# Reshaping a minibinder against the acetyltransferase YjaB

A lone tryptophan sits among a cluster of phenylalanines at this site on YjaB, a putative N-acetyltransferase from Dyella. Together they offer a binder an oily surface, with acidic and basic side chains nearby.

Target sequence: MTLPISIRAASAADEPRITEVWEAAVRATHDFLAEEDIIFFRSFLPHIFGRLNVRVIERDGHVEGFIATNGHHVEALFVNPTLHGQGLGRRLLDQVITEAPSHPAWTTDVNEQNPQAVRFYRRYGFVEMGRSELDGSGRPFPLLHLVLRA

Starting binder, a helical design of 68 residues: SEEELARLIVLQIMYLNGQLSPEERRRYEEELRARGGTLESIFEAAFRALFADKPMLERAREAFRRLR

Backbone model:
Amino acid sequence: MTLPISIRAASAADEPRITEVWEAAVRATHDFLAEEDIIFFRSFLPHIFGRLNVRVIERDGHVEGFIATNGHHVEALFVNPTLHGQGLGRRLLDQVITEAPSHPAWTTDVNEQNPQAVRFYRRYGFVEMGRSELDGSGRPFPLLHLVLRA
Amino acid sequence: SEEELARLIVLQIMYLNGQLSPEERRRYEEELRARGGTLESIFEAAFRALFADKPMLERAREAFRRLR
């Protein structure tokens, strides 16, 4: 055992595990997806990660979460659900914010019907900058646009 | 529109994966050219669909089923 917790840049070798973390979250909350849907959308993840800055968090040598950023926008922050409440998400976010020179503002989008994620970002210090309106069909999952001011 | 953006997300994924027929590829390429400047918007919408915007992912799944 070398370190209990570490954060590092993701490599191509991490893609299967990152995919597992993403897939577990999607399967738990998106019951409209069949297996073929998940396989299709999963196939896009390598193209996405090539456009994003990705860090992984390891616990006891196992990747248990990741953060993906585009500039100073957090596109994704996922932690293995069995390890929620152990501060792994906060550690990932601390990593990318402290890496950024000049203390820039940071943004993210969160589904407002995900109260756990909303509370996480608000406790971290993000505030609401705006929100997406419902579309013409009245879709029930509007996004909150959050900012951590410089 | 959001339905059109969802369809474009799926087409872009199929395009990158080589899953479009020659006719479908040509039609998609023409559509991108006609819209001008939309590719970044498609990727941003795809990021949101996969990571945060469940309604957009649901729309994309519906579009995927229609295009198969």

The binder's first helix lies against target Phe40, Phe41 and Phe44. Its third helix reaches the target's tryptophan, Trp22, and its fourth meets the target's acidic pair, Glu36 and Asp37.

Every structure and every rise or fall in binding here is a computational prediction, untested by experiment. Swaps are always in the binder, and each mutant is compared with the parent sequence, meaning the best design up to that point.

1. P55Q improves predicted binding. Binder Pro55, in the fourth helix, only grazes target Asn111, and the glutamine makes an equally light contact with target Phe141. A flexible, polar side chain may suit this edge of the interface, though the contacts explain little. The mutant becomes the parent sequence.

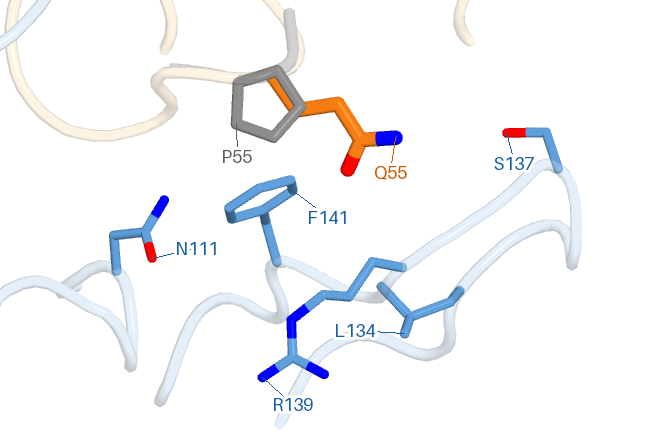
P55Q near target Asn111 and Phe141, with the old side chain in gray, the new one in orange and target residues in blue. In every panel, a dashed line is a polar contact in that particular model; the text goes by what most predictions agree on, which may be fewer bonds.

2. L39V, A60V and R61Y together bring a large predicted loss. Binder Arg61 rests against target Leu33, Asp37 and Phe41, whereas the tyrosine just brushes Asp37. Binder position 60 moves from target Phe41 to Phe40, and the new Val39 only skims target Arg51. The hydrogen bond from binder Lys54 to the backbone of target Thr29 also goes. A poorly seated fourth helix is a plausible cause, but no single swap can be blamed.

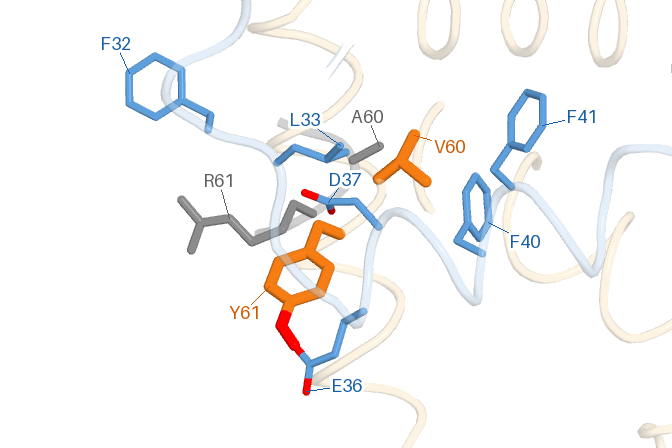
R61Y and A60V beside target Leu33, Asp37, Phe40 and Phe41.

3. A52V ranks lower than the parent sequence. Binder Ala52, in the third helix, lightly touches target Asp109, Asn111 and Leu143, and valine adds only a faint contact with target Glu75. Its branched, greasy side chain may gain little in these mostly polar surroundings, and it is generally less comfortable in a helix.

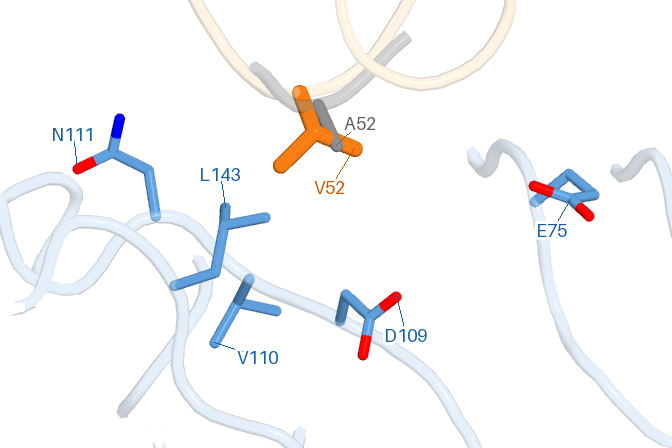
A52V with target Glu75, Asp109, Asn111 and Leu143.

4. The combination of F43N, K54T and A60F is strongly disfavored by the calculation. In the parent sequence, binder Phe43 lies against target Phe44, Ile48 and Arg51, binder Lys54 bonds to target Thr29, and binder Ala60 fits against target Phe41. The mutant cannot be placed reliably, so its contacts are unknown. Removing one ring and forcing another into a small space could both do harm.

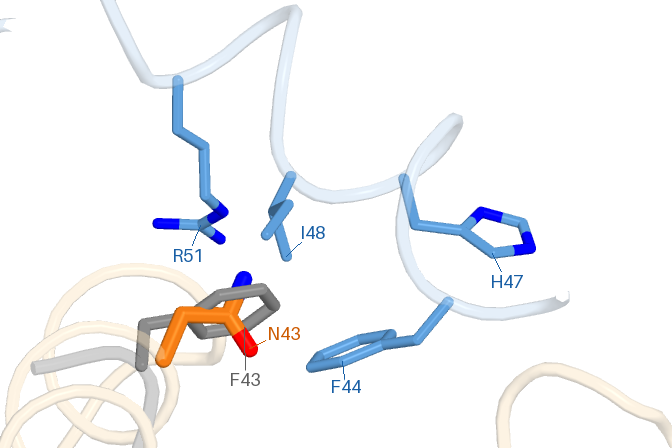
F43N overlaid on the parent's pose, with target Phe44, His47, Ile48 and Arg51.

5. With Q19E, K54P and Q55P, predicted binding is greatly reduced. Binder loop position 19 grazes target Phe40 either way. Binder Pro54 still meets target His30 but loses the lysine's contacts with Thr29 and Phe32, and binder Leu50 loses its backbone hydrogen bond to target Trp22. Consecutive prolines may distort the start of the fourth helix. A new salt bridge from binder Arg48 to target Asp109 does not compensate.

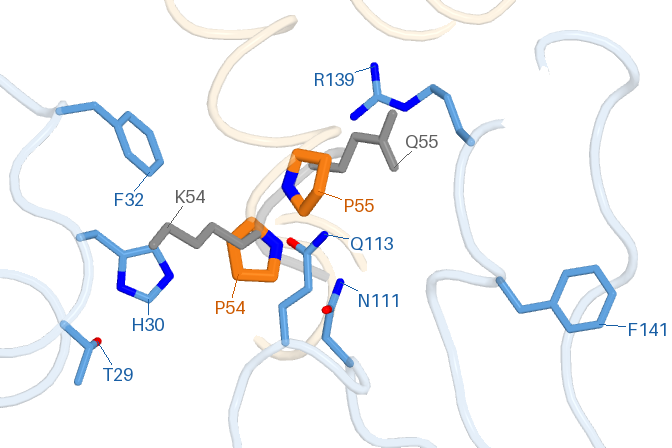
K54P and Q55P near target Thr29, His30, Phe32 and Asn111.

6. L16Y ranks far lower. Like the leucine it replaces in the binder's first helix, the tyrosine lies against target Phe44 and His47. The differences appear elsewhere: binder Arg61 leaves target Leu33, binder Arg65 loses its salt bridge to target Glu36, and binder Arg59 approaches the similarly charged target Arg139. The larger ring may alter how the binder sits, but its own contacts do not explain the loss.

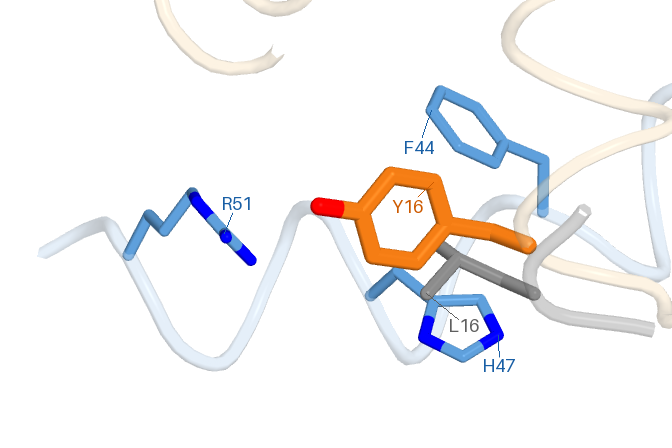
L16Y beside target Phe44, His47 and Arg51.

7. I13V produces a large predicted loss. Binder Ile13, in the first helix, nestles among target Phe40, Phe41 and Phe44. Valine is only one carbon smaller, yet the mutant has no dependable modelled position on the target. This suggests that the aromatic cluster needs to be filled closely.

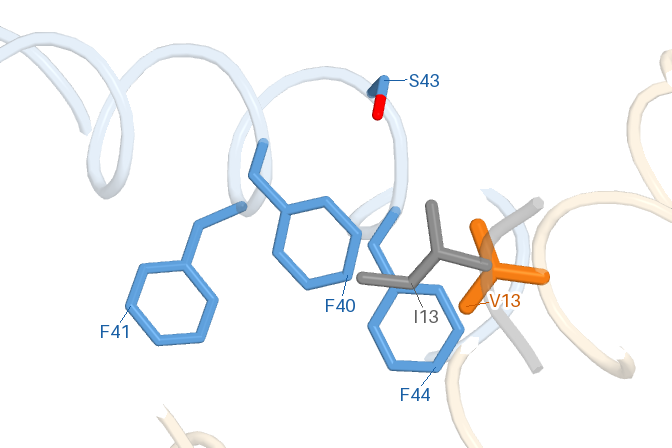
I13V among target Phe40, Phe41, Ser43 and Phe44.

8. The calculation strongly disfavors Q55I. The isoleucine keeps the glutamine's glancing contact with target Phe141 and also brushes Asn111, while binder Arg48 gains a salt bridge to target Asp109. These contacts do not account for the result. One possibility is the cost of leaving a hydrophobic side chain largely unburied.

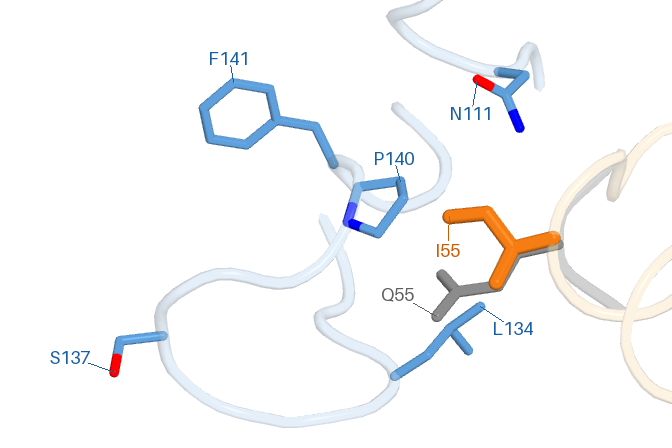
Q55I near target Asn111, Pro140 and Phe141.

9. R61H sharply reduces predicted binding. The histidine stays against target Leu33 and Asp37, even forming a hydrogen bond to the latter, but it does not reach target Phe41. Arginine's value here may lie in its length, which lets it cover an aromatic ring while carrying a positive charge near an acidic patch.

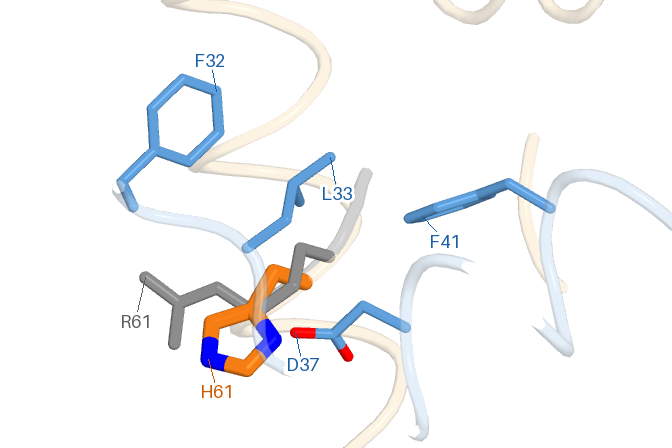
R61H with target Phe32, Leu33, Asp37 and Phe41.

10. A46M is a predicted loss. Binder Ala46, in the third helix, sits against target Phe44, and methionine meets the same ring without finding another partner. A methyl group may already fill the available space, leaving the longer chain nothing useful to do.

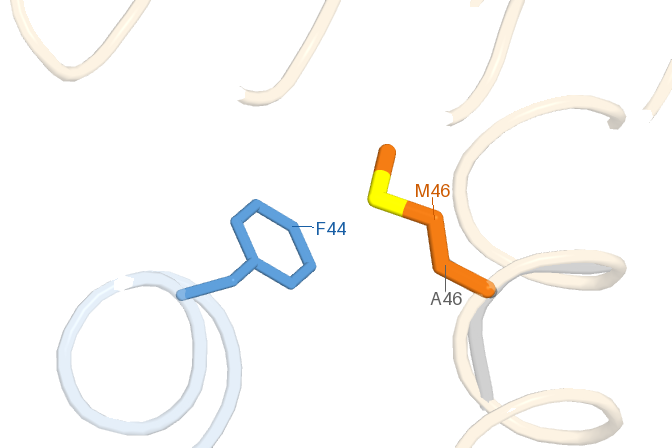
A46M beside target Phe44.

11. Q55M ranks far below the parent sequence. The methionine trades a light touch on target Phe141 for closer contact with target Asp135, and the salt bridge between binder Arg65 and target Glu36 disappears. A greasy chain is a poor partner for a carboxylate, which may be part of the cost. As with isoleucine, extra hydrophobicity at this edge does not help.

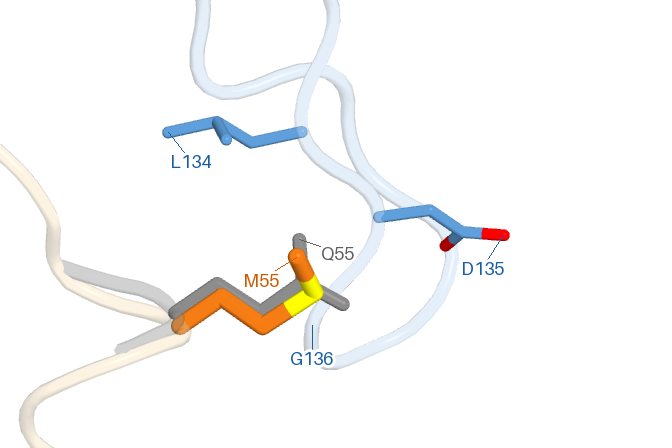
Q55M near target Leu134, Asp135 and Gly136, with the parent overlaid on the mutant's pose.

12. Combining L16Y, A60L and F64R greatly reduces predicted binding. Locally, the swaps look reasonable: binder Tyr16 adds a backbone hydrogen bond with target His47, binder Leu60 stays on target Phe41, and binder Arg64 keeps target Phe40 while forming a salt bridge with Asp37. Elsewhere, however, binder Phe51 parts from target Leu45, and the links to target Thr29 and Glu36 break. The local gains may come at the expense of the overall fit.

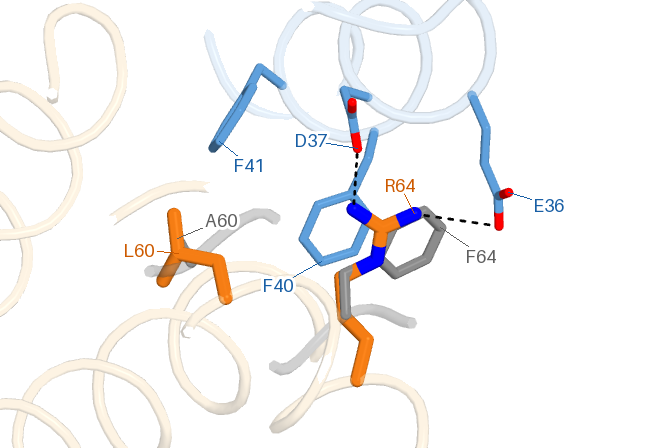
F64R and A60L with target Glu36, Asp37, Phe40 and Phe41.

13. The mutant carrying F47A, R48E and R61M is heavily disfavored by the calculation. Before the swaps, binder Phe47 covers target Ile48, Leu52 and Glu75, binder Arg48 skims target Asp109, and binder Arg61 spans target Leu33, Asp37 and Phe41. No trustworthy arrangement emerges afterward. Lost bulk could matter, as could the removal of positive charge near acidic residues, but the effects cannot be separated.

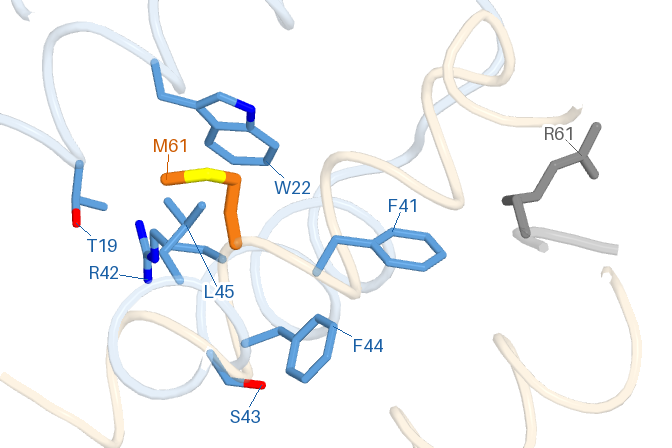
R61M overlaid on the parent's pose, with target residues including Trp22, Phe41 and Phe44.

14. Together, L16Y, F47E and Q55P improve predicted binding. Binder Tyr16 lies against target Phe44 and His47, with a backbone hydrogen bond to the histidine. Binder Glu47 keeps target Ile48 but loses Leu52 and sits near the like charge of target Glu75, while binder Pro55 grazes target Asn111 and Gln113. Binder Phe51 now also reaches target Phe49, although the salt bridge to target Glu36 is lost. Better seating of the third helix might outweigh these drawbacks, but the contacts give no clear explanation. L16Y alone ranks far lower, and Pro55 earlier ranks below glutamine, so the credit stays with the combination. This mutant becomes the parent sequence.

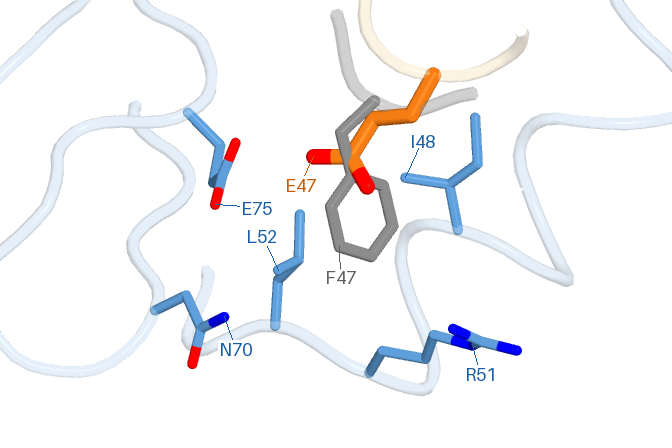
F47E among target Ile48, Arg51, Leu52 and Glu75.

15. E47R, R61A and F64L put the mutant far below the new parent sequence. Arginine at binder position 47 might be expected to suit target Glu75, but the complex is too uncertain to show such a pairing. The other swaps shrink binder Arg61 and Phe64, which between them cover target Leu33, Asp37, Phe40 and Phe41. Losing that cover may outweigh any benefit of the charge reversal.

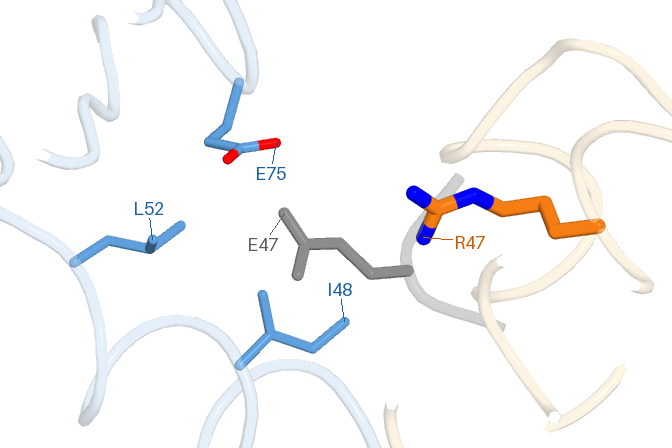
E47R overlaid on the parent's pose, with target Ile48, Leu52 and Glu75.

16. D53N gives a large predicted loss. Binder Asp53, in the loop between the third and fourth helices, only brushes target Asn111, and asparagine has no consistent partner. Binder Leu50 also loses target Leu45, and binder Arg65 loses its salt bridge to target Asp37. The aspartate may help shape the turn that positions both helices.

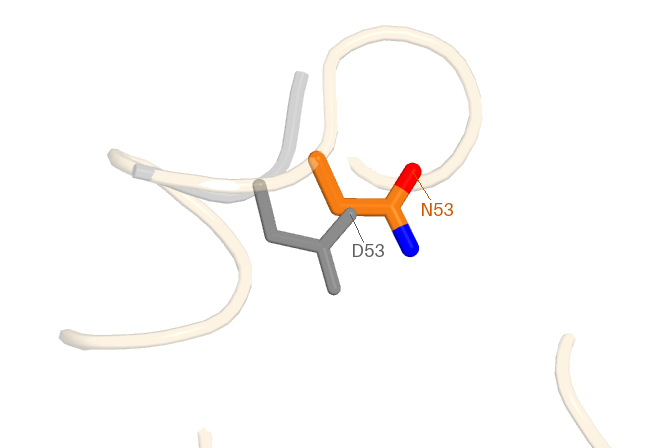
D53N, with the parent overlaid on the mutant's pose and no target residue close enough to draw.

17. Predicted binding falls steeply with L50I. Binder Leu50, in the third helix, is tucked against target Trp22, Phe41, Phe44 and Leu45, and makes a backbone hydrogen bond to the tryptophan. Isoleucine holds none of these contacts steadily, and the binder shifts on the target. The two side chains are the same size, so branching nearer the backbone is the likely problem.

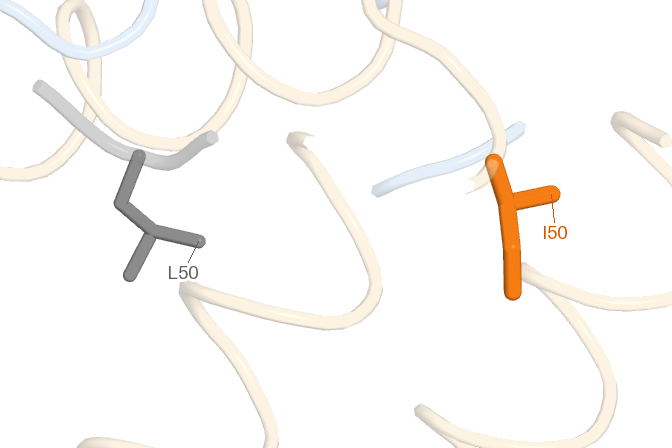
L50I, with the parent overlaid on the mutant's pose and no target residue within drawing range.

18. V10F is strongly disfavored by the calculation. Binder Val10, in the first helix, rests on target Phe40, whereas the mutant finds no convincing placement. Pairing two aromatic rings can be favorable, but there is probably too little room here for a second one.

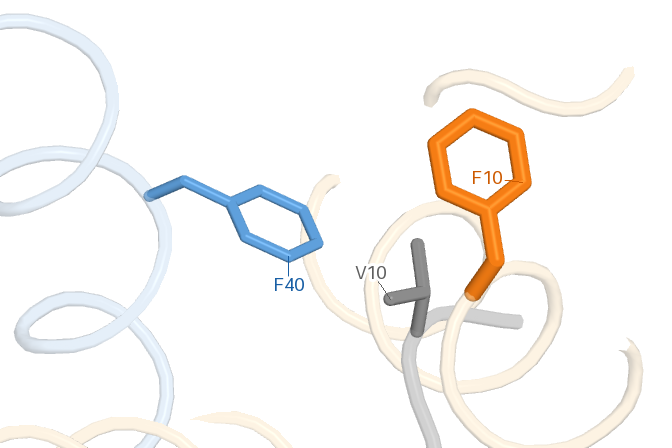
V10F overlaid on the parent's pose, beside target Phe40.

The best design overall is mutant 14, whose predicted binding is far better than the starting binder's and whose interface is modelled with confidence. Because position 55 returns to proline, it differs from the start only by L16Y and F47E.

Final sequence: SEEELARLIVLQIMYYNGQLSPEERRRYEEELRARGGTLESIFEAAERALFADKPMLERAREAFRRLR

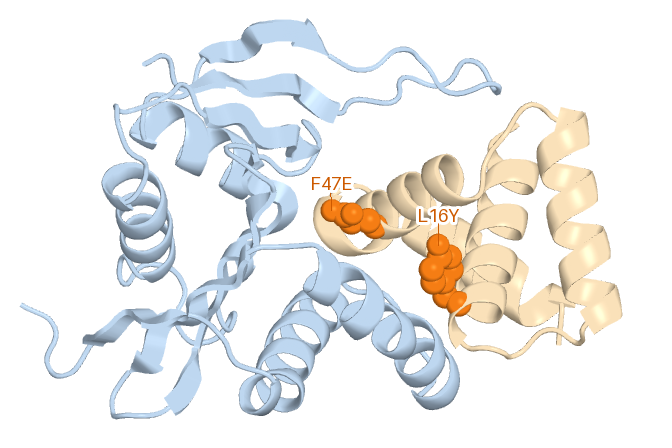
The final complex, with the target in pale blue, the binder in pale orange and the side chains from L16Y and F47E as orange spheres.

The predictions favor a binder that fits the target's aromatic surface closely. In the first helix, that means a compact Val10 on target Phe40 and a full-sized Ile13 among target Phe40, Phe41 and Phe44. In the third, it means a small Ala46 over target Phe44 and the particular shape of Leu50 beside target Trp22. Binder Phe43 and Phe51 also make broad contact, though neither is tested alone.

Around this core, the calculation prefers a long, positive Arg61 on the binder, reaching across target Asp37 and Phe41, with binder Arg65 and Arg68 pairing with the target's acidic patch. It also favors keeping the binder's Ala52 and Asp53 near the turn, and supports Tyr16 and Glu47 in combination with Pro55.

The swaps to avoid, by these predictions, add bulk at binder positions 10, 46 or 52, shorten the side chains at 13 or 61, or put isoleucine or methionine at 55. Even conservative swaps such as I13V, L50I and D53N carry large predicted costs, and a new hydrogen bond or salt bridge is no guarantee of a better overall fit.